# Minibinder variants against a Prevotellaceae HAD-superfamily hydrolase

The target is a HAD-superfamily hydrolase from Prevotellaceae.

Target sequence: MQTFLFDYGGTLDTSAIHWYYIFKQAYAKNPLTAHITDAQLRQAYVTGERTLASKRIIVPTDTFHDLLQKKVTIQVSALNEMQILGHIDASQCNSVIANISDYCNNIAYQTTQNSAQILKYLKQHYQLIMVSNFYGNLTTVLNEYKLISYFDDIIESAVVGVRKPDPQIWALGVKAAGTDNKSCIVVGDSYNKDIQPADSIGCQTIWFKGKEWQANNFDETLPTHVITSLSDIKKWY

Starting binder: MITLSEEEFDELLEQFNGDYFVDDDIDVVVIYEDEDGEEVVKEFFGTDVDDEKAQYEAYQKAVDFVLELAAQ

Folding the sequences together gives this model.
């Protein structure tokens, strides 16, 4: 039996768009933050990511909505410390946080529901296993978005102690599949984190190529297939 | 080894119409324009088991790469 090893972040939750650009859309739509430059937002975004990692703020019971609220709180605090938000009070600050995090959560919800269609199709004939760099709460997130039942196992970097691009995380996915490497098909949006490492251990690979990678020098003959929509998988499976 | 603040790195990247962001809390993605005006995406990974050290590792690799570009 062939097994699909699915990436989550950037693949199932954003349809191959990096999360930075989703936050950028959200901030641009809020009147209190629409003036923020790309450089200012990138600084706040980086502060958010580094703070989450160094302080271990995300706990296993956090939903993705909880994670977004924590991340956006850090981003907004950083912007406020840079004196970029002008004269907003605590109530306006809380409203911005809620608005940005709700926008991002709605995108994740909508995208995961669309992605569920291919998961439902594939599960009729294939085993599915999740393999992701994530914060330690991926099981909670998959349950939140009603995706948990599609997957027979979850290999999460924060749980197993190995992270992409180390091919060992994909090897753990193959072990969980209970098959050989050549019977595993990796689906992911990152060439360097998903495709190249999985190919290096003998898996088949489907590169979900996002818009941000269109002008790249990657060897597009290395993946078994290159797709621009998850539904394209049906062409071969 | 030359270490840049994030503001200094932003200024350096402007020379290449470039930008950077963090991926998966640790890794750094640099986007810039090459000599032909084509967009290039480069990724830099942290491998240390300590997340904070891995973050510094990835960031410093990205800085080193862009400094090398600037020196050409």

All structures and binding effects described here are computed predictions, not measurements.

## V41K/F45Q

Relative to the starting design, V41K/F45Q probably binds worse. The binder's Val41, in strand 3, rests against target Trp213, and its loop residue Phe45 covers target Pro165, Asn192 and Lys193. The variant cannot be placed reliably on the target. Polar side chains may suit these packing sites poorly, and neither mutation is kept.

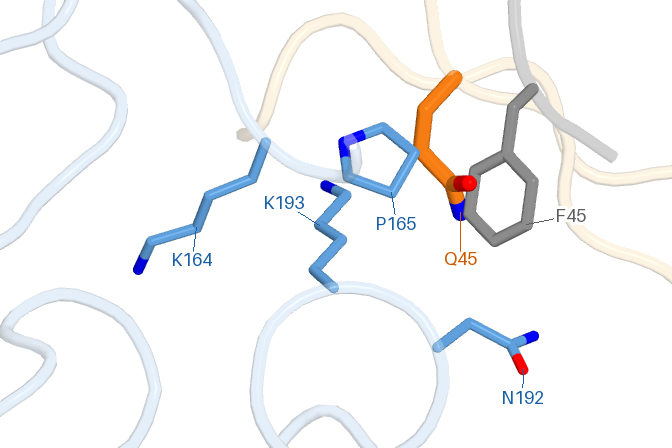
F45Q beside target Lys164, Pro165, Asn192 and Lys193, with the old side chain gray, the new one orange and target residues blue. In every panel, a dashed line is a polar contact in that particular model; the description keeps to bonds found in a majority of the models.

## Y20E/V40F

The Y20E/V40F change is predicted to hurt binding. Binder Tyr20, in strand 1, lies against target Arg42, while binder Val40, in strand 3, makes no consistent contact. Glutamate could in principle pair with the arginine, but no dependable binding mode emerges to support that.

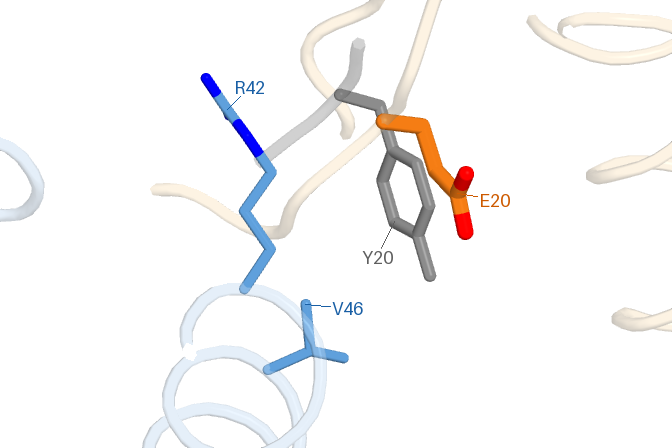
Y20E with target Arg42 and Val46.

## E43N/Q55Y

Modelling E43N/Q55Y suggests poorer binding to the target. In strand 3, binder Glu43 hydrogen-bonds to target Asn192 and touches Trp213; in helix 2, binder Gln55 leans on target Arg50. The variant's placement is uncertain, though the shorter asparagine might miss its partner or the tyrosine might crowd its site.

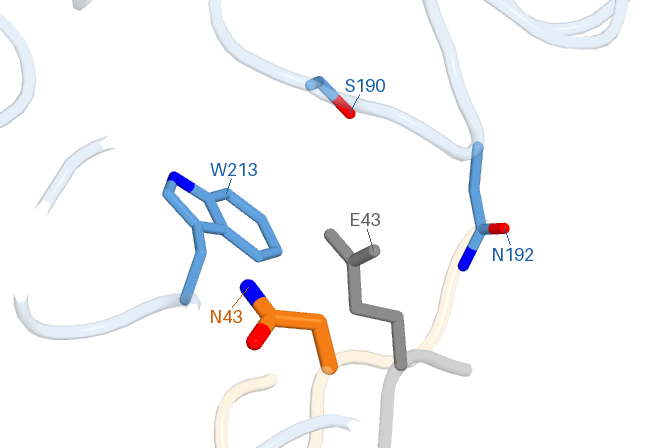
E43N with target Ser190, Asn192 and Trp213.

## Y20D/F21L

The predicted binding outlook for Y20D/F21L is negative. Strand 1 gives up two rings at once: binder Tyr20, which meets target Arg42, and binder Phe21, which meets target His18 and Tyr21. With no trustworthy model of the new complex, neither mutation can be singled out.

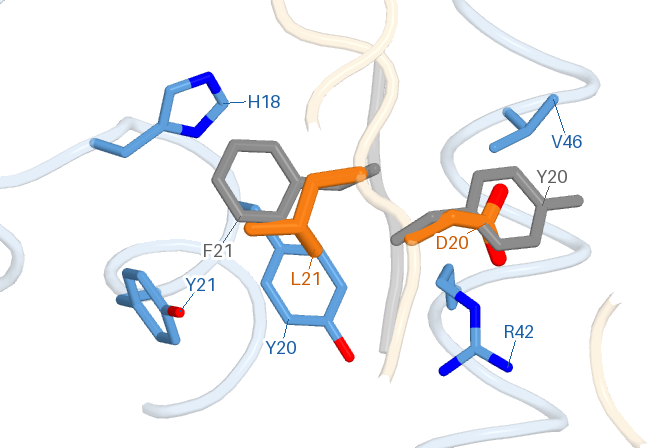
Y20D/F21L laid onto the earlier design's pose, with target His18, Tyr20, Tyr21, Arg42 and Val46.

## Y20Q/D24S

In the Y20Q/D24S variant, binding is expected to be weaker than in the starting design, which remains the current lead. Binder Tyr20 again loses the ring that touches target Arg42. Serine also removes the charge with which the binder's loop residue Asp24, hydrogen-bonded to target Asn133, pairs with target Lys193. Either change could matter, and the new contacts are unresolved.

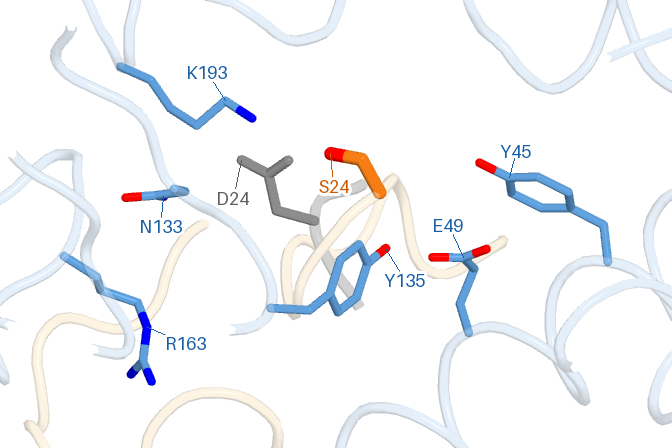
D24S among target Tyr45, Glu49, Asn133, Tyr135, Arg163 and Lys193.

## D10R/D51L

Relative to the current lead, D10R/D51L is predicted to bind better. In helix 1, binder position 10 trades a salt bridge with target Arg42 for packing against target Gln43. In helix 2, binder Leu51 settles onto target Ala53, which the aspartate only grazed, and a nonpolar side chain plausibly suits that methyl group better.

Elsewhere, binder Phe21 reaches target Arg42 and binder Asp25 pairs with target Arg163, while binder Asp23 loses its salt bridge to target Lys193. Both mutations are carried forward and share the credit.

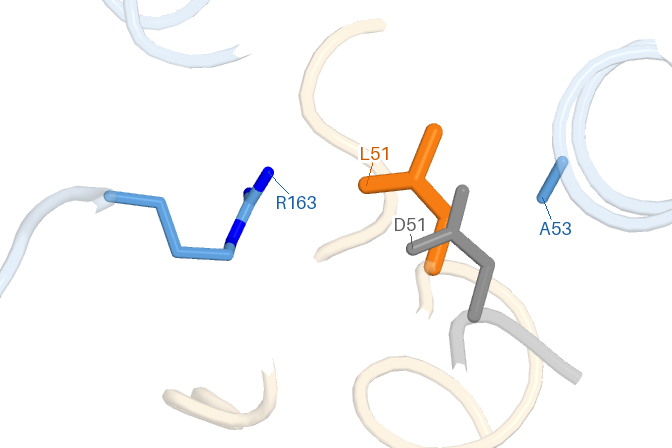
D51L with target Ala53 and Arg163.

## Y20F/E39N

The Y20F/E39N change is predicted to hurt binding severely. In the current lead, binder Tyr20 sits against target Val46, which phenylalanine only brushes. Binder position 39, in strand 3, swaps a glancing contact with target Ala215 for one with Glu212. The whole binder shifts, its Val22 leaving target Val46 and Glu49 and its Asp23 no longer packing against target His18. This wider loosening may explain the heavy cost.

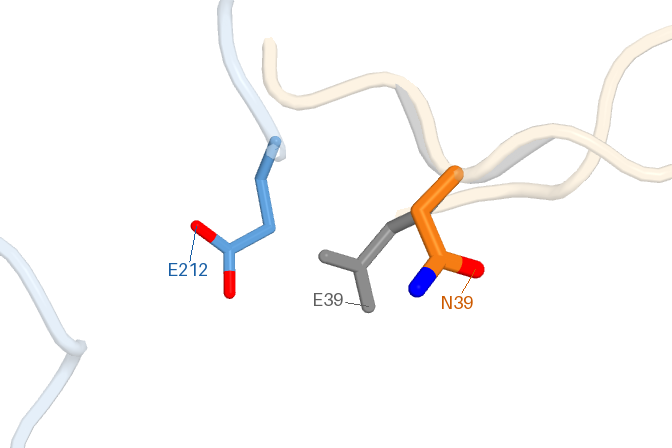
E39N near target Glu212, with the old binder laid onto the new pose.

## E6A/E43K

Modelling E6A/E43K suggests much poorer binding. Binder Glu6, in helix 1, lies along target Arg50 and forms a salt bridge that alanine cannot make. Binder Glu43 only skims target Ser190 and Trp213 in the current lead, but a lysine there might be repelled by nearby target Lys193. No reliable structure is available to check either idea.

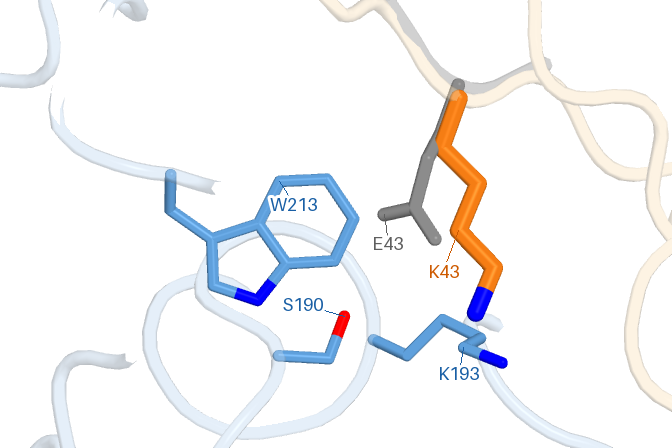
E43K laid onto the earlier design's pose, with target Ser190, Lys193 and Trp213.

## D23V/V49Y

The predicted binding outlook for D23V/V49Y is roughly neutral. Both positions lie in binder loops. Valine gives up the hydrogen bond from binder Asp23 to target His18, but still touches that ring and adds target Tyr45 and Trp213. Binder Tyr49 meets target Gly161 as valine did. Nearby, binder Asp24 gains a salt bridge to target Lys193, while binder Asp25 loses a hydrogen bond to target Asn133. Gains and losses appear to cancel, and the pair is not adopted.

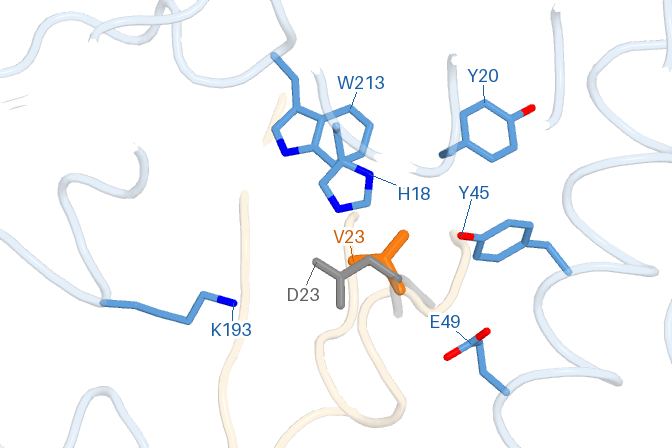
D23V among target His18, Tyr20, Tyr45, Glu49, Lys193 and Trp213.

## D48L/E52P

In the D48L/E52P variant, predicted binding is far weaker than in the current lead. The binder's loop residue Asp48 has only a faint contact with target Arg163, and its Glu52 rests on target Ser54. The variant finds no convincing placement. Proline lacks a backbone amide hydrogen and may distort helix 2, although the leucine could also contribute.

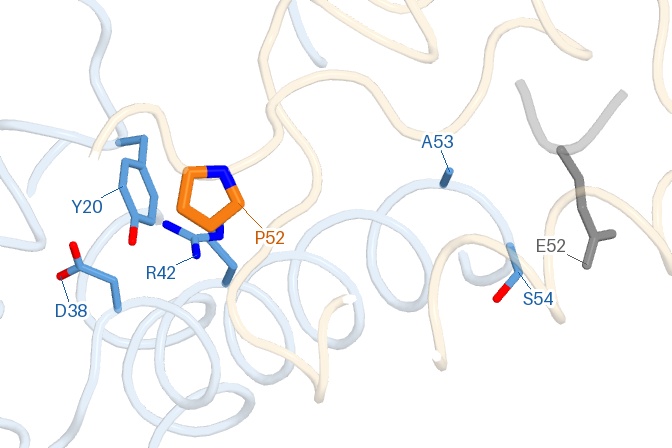
E52P laid onto the earlier design's pose, with target residues including Ala53 and Ser54.

## E6A/D27L

Relative to the current lead, E6A/D27L is expected to bind much worse. It removes the acids of two salt bridges, from binder Glu6 to target Arg50 and from the binder's loop residue Asp27 to target Lys193. The resulting complex is poorly defined, consistent with one or both charge pairs helping to orient the binder.

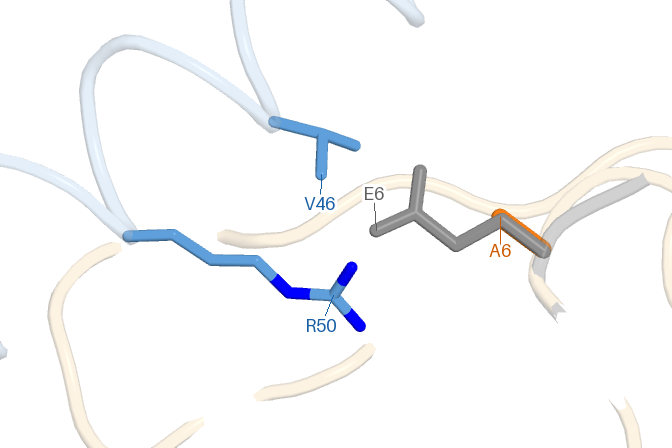
E6A laid onto the earlier design's pose, with target Val46 and Arg50.

## I26F/V40L

The I26F/V40L change sharply reduces predicted binding. The binder's loop residue Ile26 presses against target Arg163, while its Val40 hardly reaches target Ala215. Both replacements stay hydrophobic, so size or the loss of β-branching may be at fault, but the model is too uncertain for contacts to explain the result.

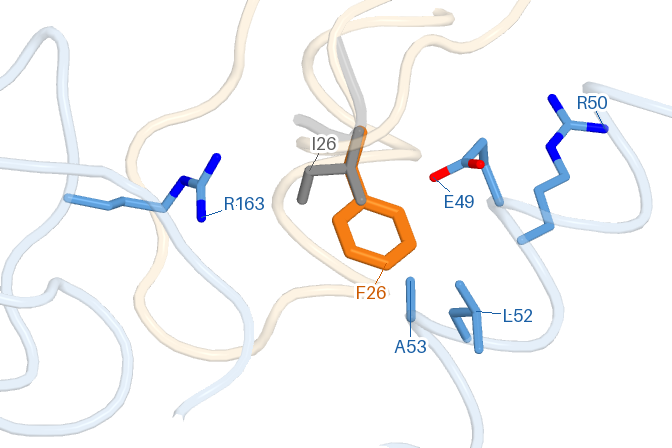
I26F laid onto the earlier design's pose, with target Glu49, Arg50, Leu52, Ala53 and Arg163.

## E6H/F45L

Modelling E6H/F45L suggests far poorer binding. A mostly neutral histidine is unlikely to replace binder Glu6 opposite target Arg50, and leucine offers less surface than binder Phe45 to target Pro165, Asn192 and Lys193. Both explanations are inferred from the old contacts, because the variant has no clear bound arrangement.

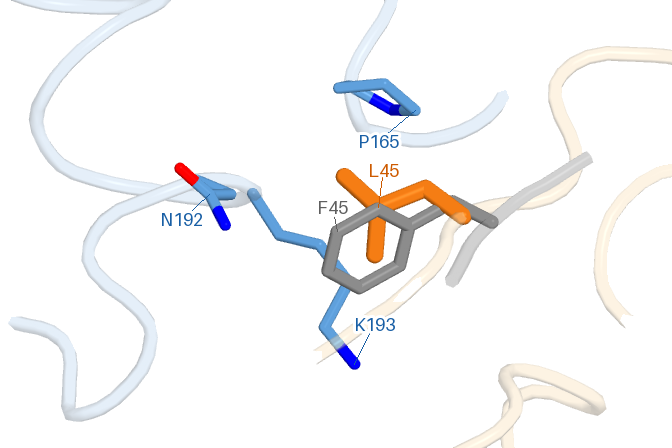
F45L with target Pro165, Asn192 and Lys193.

## F21L/V29I

The predicted binding outlook for F21L/V29I is strongly positive. Binder Leu21 keeps the phenylalanine's contacts with target Tyr20, Arg42 and Tyr45, and exchanges target His18 for Trp213. In strand 2, binder Ile29 reaches the same tryptophan where valine had no stable partner, and binder Ile31 joins in.

This hydrophobic cluster around the indole plausibly outweighs the hydrogen bonds that binder Asp25 loses to target Asn133 and Arg163. Both mutations enter the current lead. F21L fared worse alongside Y20D, which suggests that the aspartate or the earlier background was the problem there.

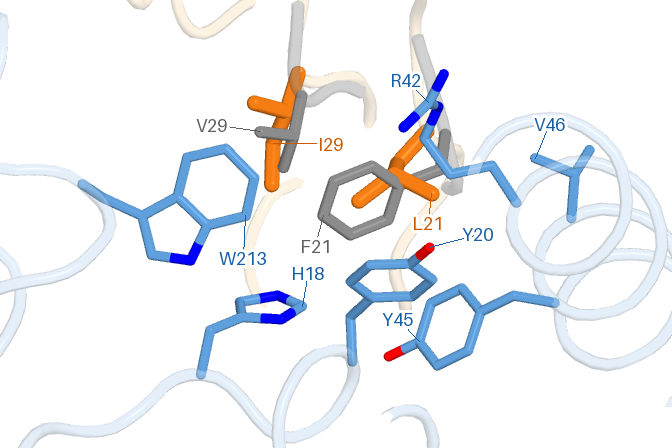
F21L/V29I with target His18, Tyr20, Arg42, Tyr45, Val46 and Trp213.

## E43Q/F45L

In the E43Q/F45L variant, computed binding is weaker than in the current lead. Binder Gln43 preserves the glutamate's hydrogen bond to target Asn192, but binder Leu45 holds only target Pro165, letting go of Asn192 and Lys193. Binder Asp25 and Asp27 also lose salt bridges, while binder Asp24 gains one. The missing ring is a likely cause, though the charge removed at position 43 may matter too.

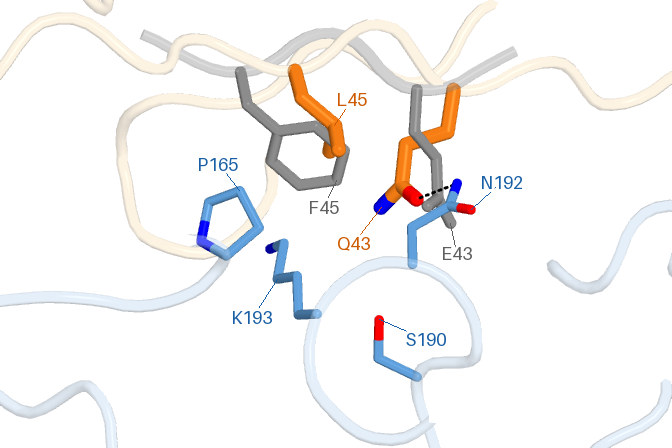
E43Q/F45L with target Pro165, Ser190, Asn192 and Lys193.

## D24M/V49N

Relative to the current lead, D24M/V49N is predicted to bind better. Binder Asp24 hydrogen-bonds to target Tyr135 and Arg163 but sits near the like charge of target Glu49. Methionine gives up those two bonds, retains a backbone hydrogen bond with Glu49 and lies across target Asn133, Phe134 and Tyr135. It probably relieves repulsion while adding packing that the serine tried earlier could not supply.

Binder Asn49 keeps valine's contact with target Gly161 and adds a hydrogen bond to its backbone, so either mutation may drive the gain. Both are carried forward, although binder Asp25 now approaches the negative charge of target Asp7.

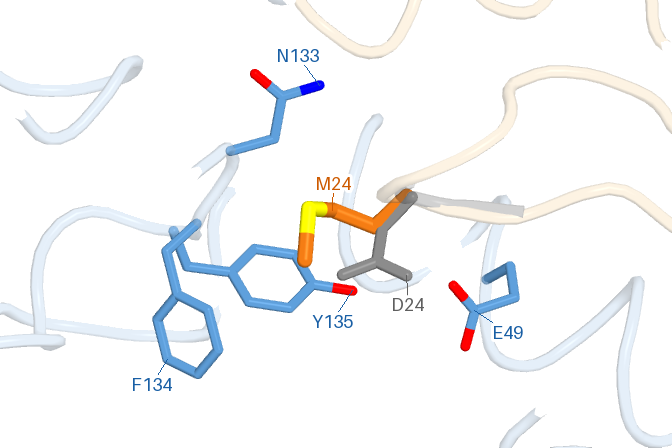
D24M with target Glu49, Asn133, Phe134 and Tyr135.

## N49D/L51D

The N49D/L51D change is predicted to hurt binding greatly. Binder Asp49 loses the asparagine's hydrogen bond to target Gly161 and keeps only marginal contact. Binder Asp51 still touches target Ala53 and even gains a salt bridge to target Arg163. That pairing apparently cannot offset the lost bond and the cost of drawing two carboxylates out of water.

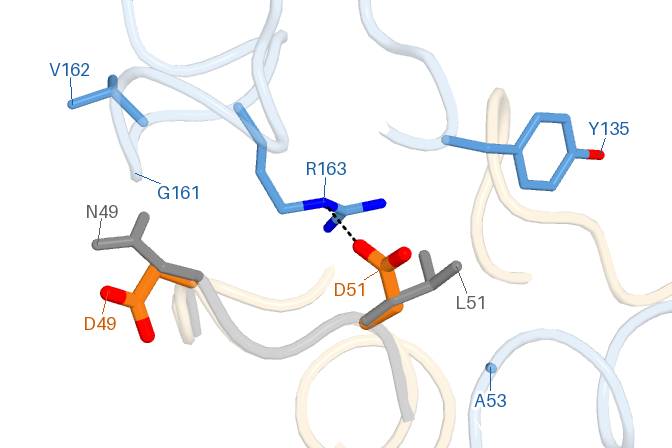
N49D/L51D with target Ala53, Tyr135, Gly161, Val162 and Arg163.

## R10Y/D25H

Modelling R10Y/D25H suggests much poorer binding. Binder Tyr10 keeps the arginine's contact with target Gln43, hydrogen-bonds to its backbone and also touches target Arg42. Binder His25 escapes the like charge of target Asp7 but abandons the aspartate's salt bridge to target Lys193, lying instead against target Leu52, Ala53 and Tyr135. Binder Val22 also parts from target Arg50, and binder Asp23 loses a hydrogen bond to target Tyr45. The loop rearrangement may cost more than the added contacts return, and neither mutation is kept.

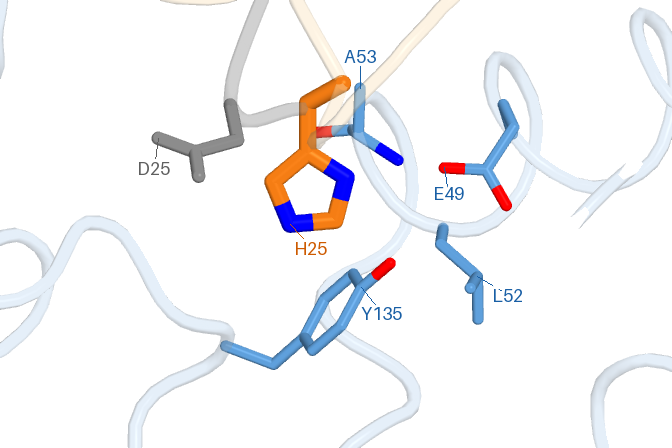
D25H near target Glu49, Leu52, Ala53 and Tyr135, with the old binder laid onto the new pose.

## D10R/F21L/D24M/V29I/V49N/D51L

The best design overall combines D10R/D51L, F21L/V29I and D24M/V49N. Its interface is modelled with confidence, and it is predicted to bind far better than the starting design.

Final binder: MITLSEEEFRELLEQFNGDYLVDMDIDVIVIYEDEDGEEVVKEFFGTDNDLEKAQYEAYQKAVDFVLELAAQ

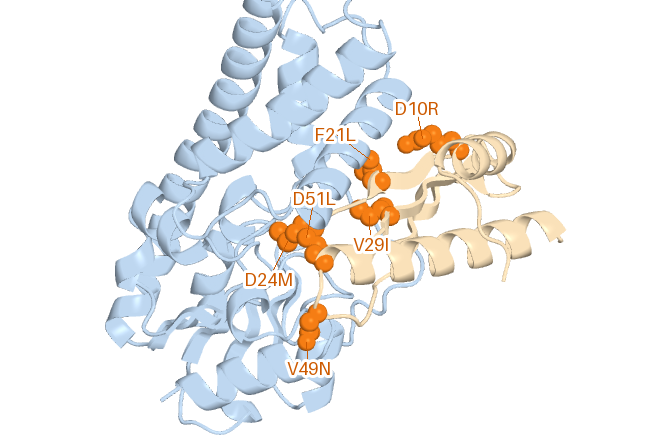
The whole final complex, with the target pale blue, the binder pale orange and side chains that differ from the start as orange spheres.

The predictions favor hydrophobic side chains fitted to the target's aromatic and small nonpolar residues. Binder Leu21 meets target Tyr20, Arg42 and Tyr45; binder Tyr20 and Val22 cover target Val46; and binder Ile29 and Val41 lie against target Trp213. They also favor a long, uncharged residue at binder position 24 along target Asn133 to Tyr135, phenylalanine at 45 over target Pro165, Asn192 and Lys193, and leucine at 51 against target Ala53.

Around this packing, the favored design sets acids opposite basic residues: binder Glu6, Asp19, Asp25 and Asp27 pair with target Arg50, Arg42, Lys193 and Arg163, respectively. Binder Glu43 hydrogen-bonds to target Asn192, and the neutral binder Asn49 to the backbone of target Gly161.

Because the mutations come in pairs, each single-position preference is an inference. With that caveat, the predictions argue against replacing binder Tyr20 or Phe45, removing the acids at binder positions 6, 25, 27 or 43, enlarging 26 and 40 together, putting proline at 52, or making both 49 and 51 acidic.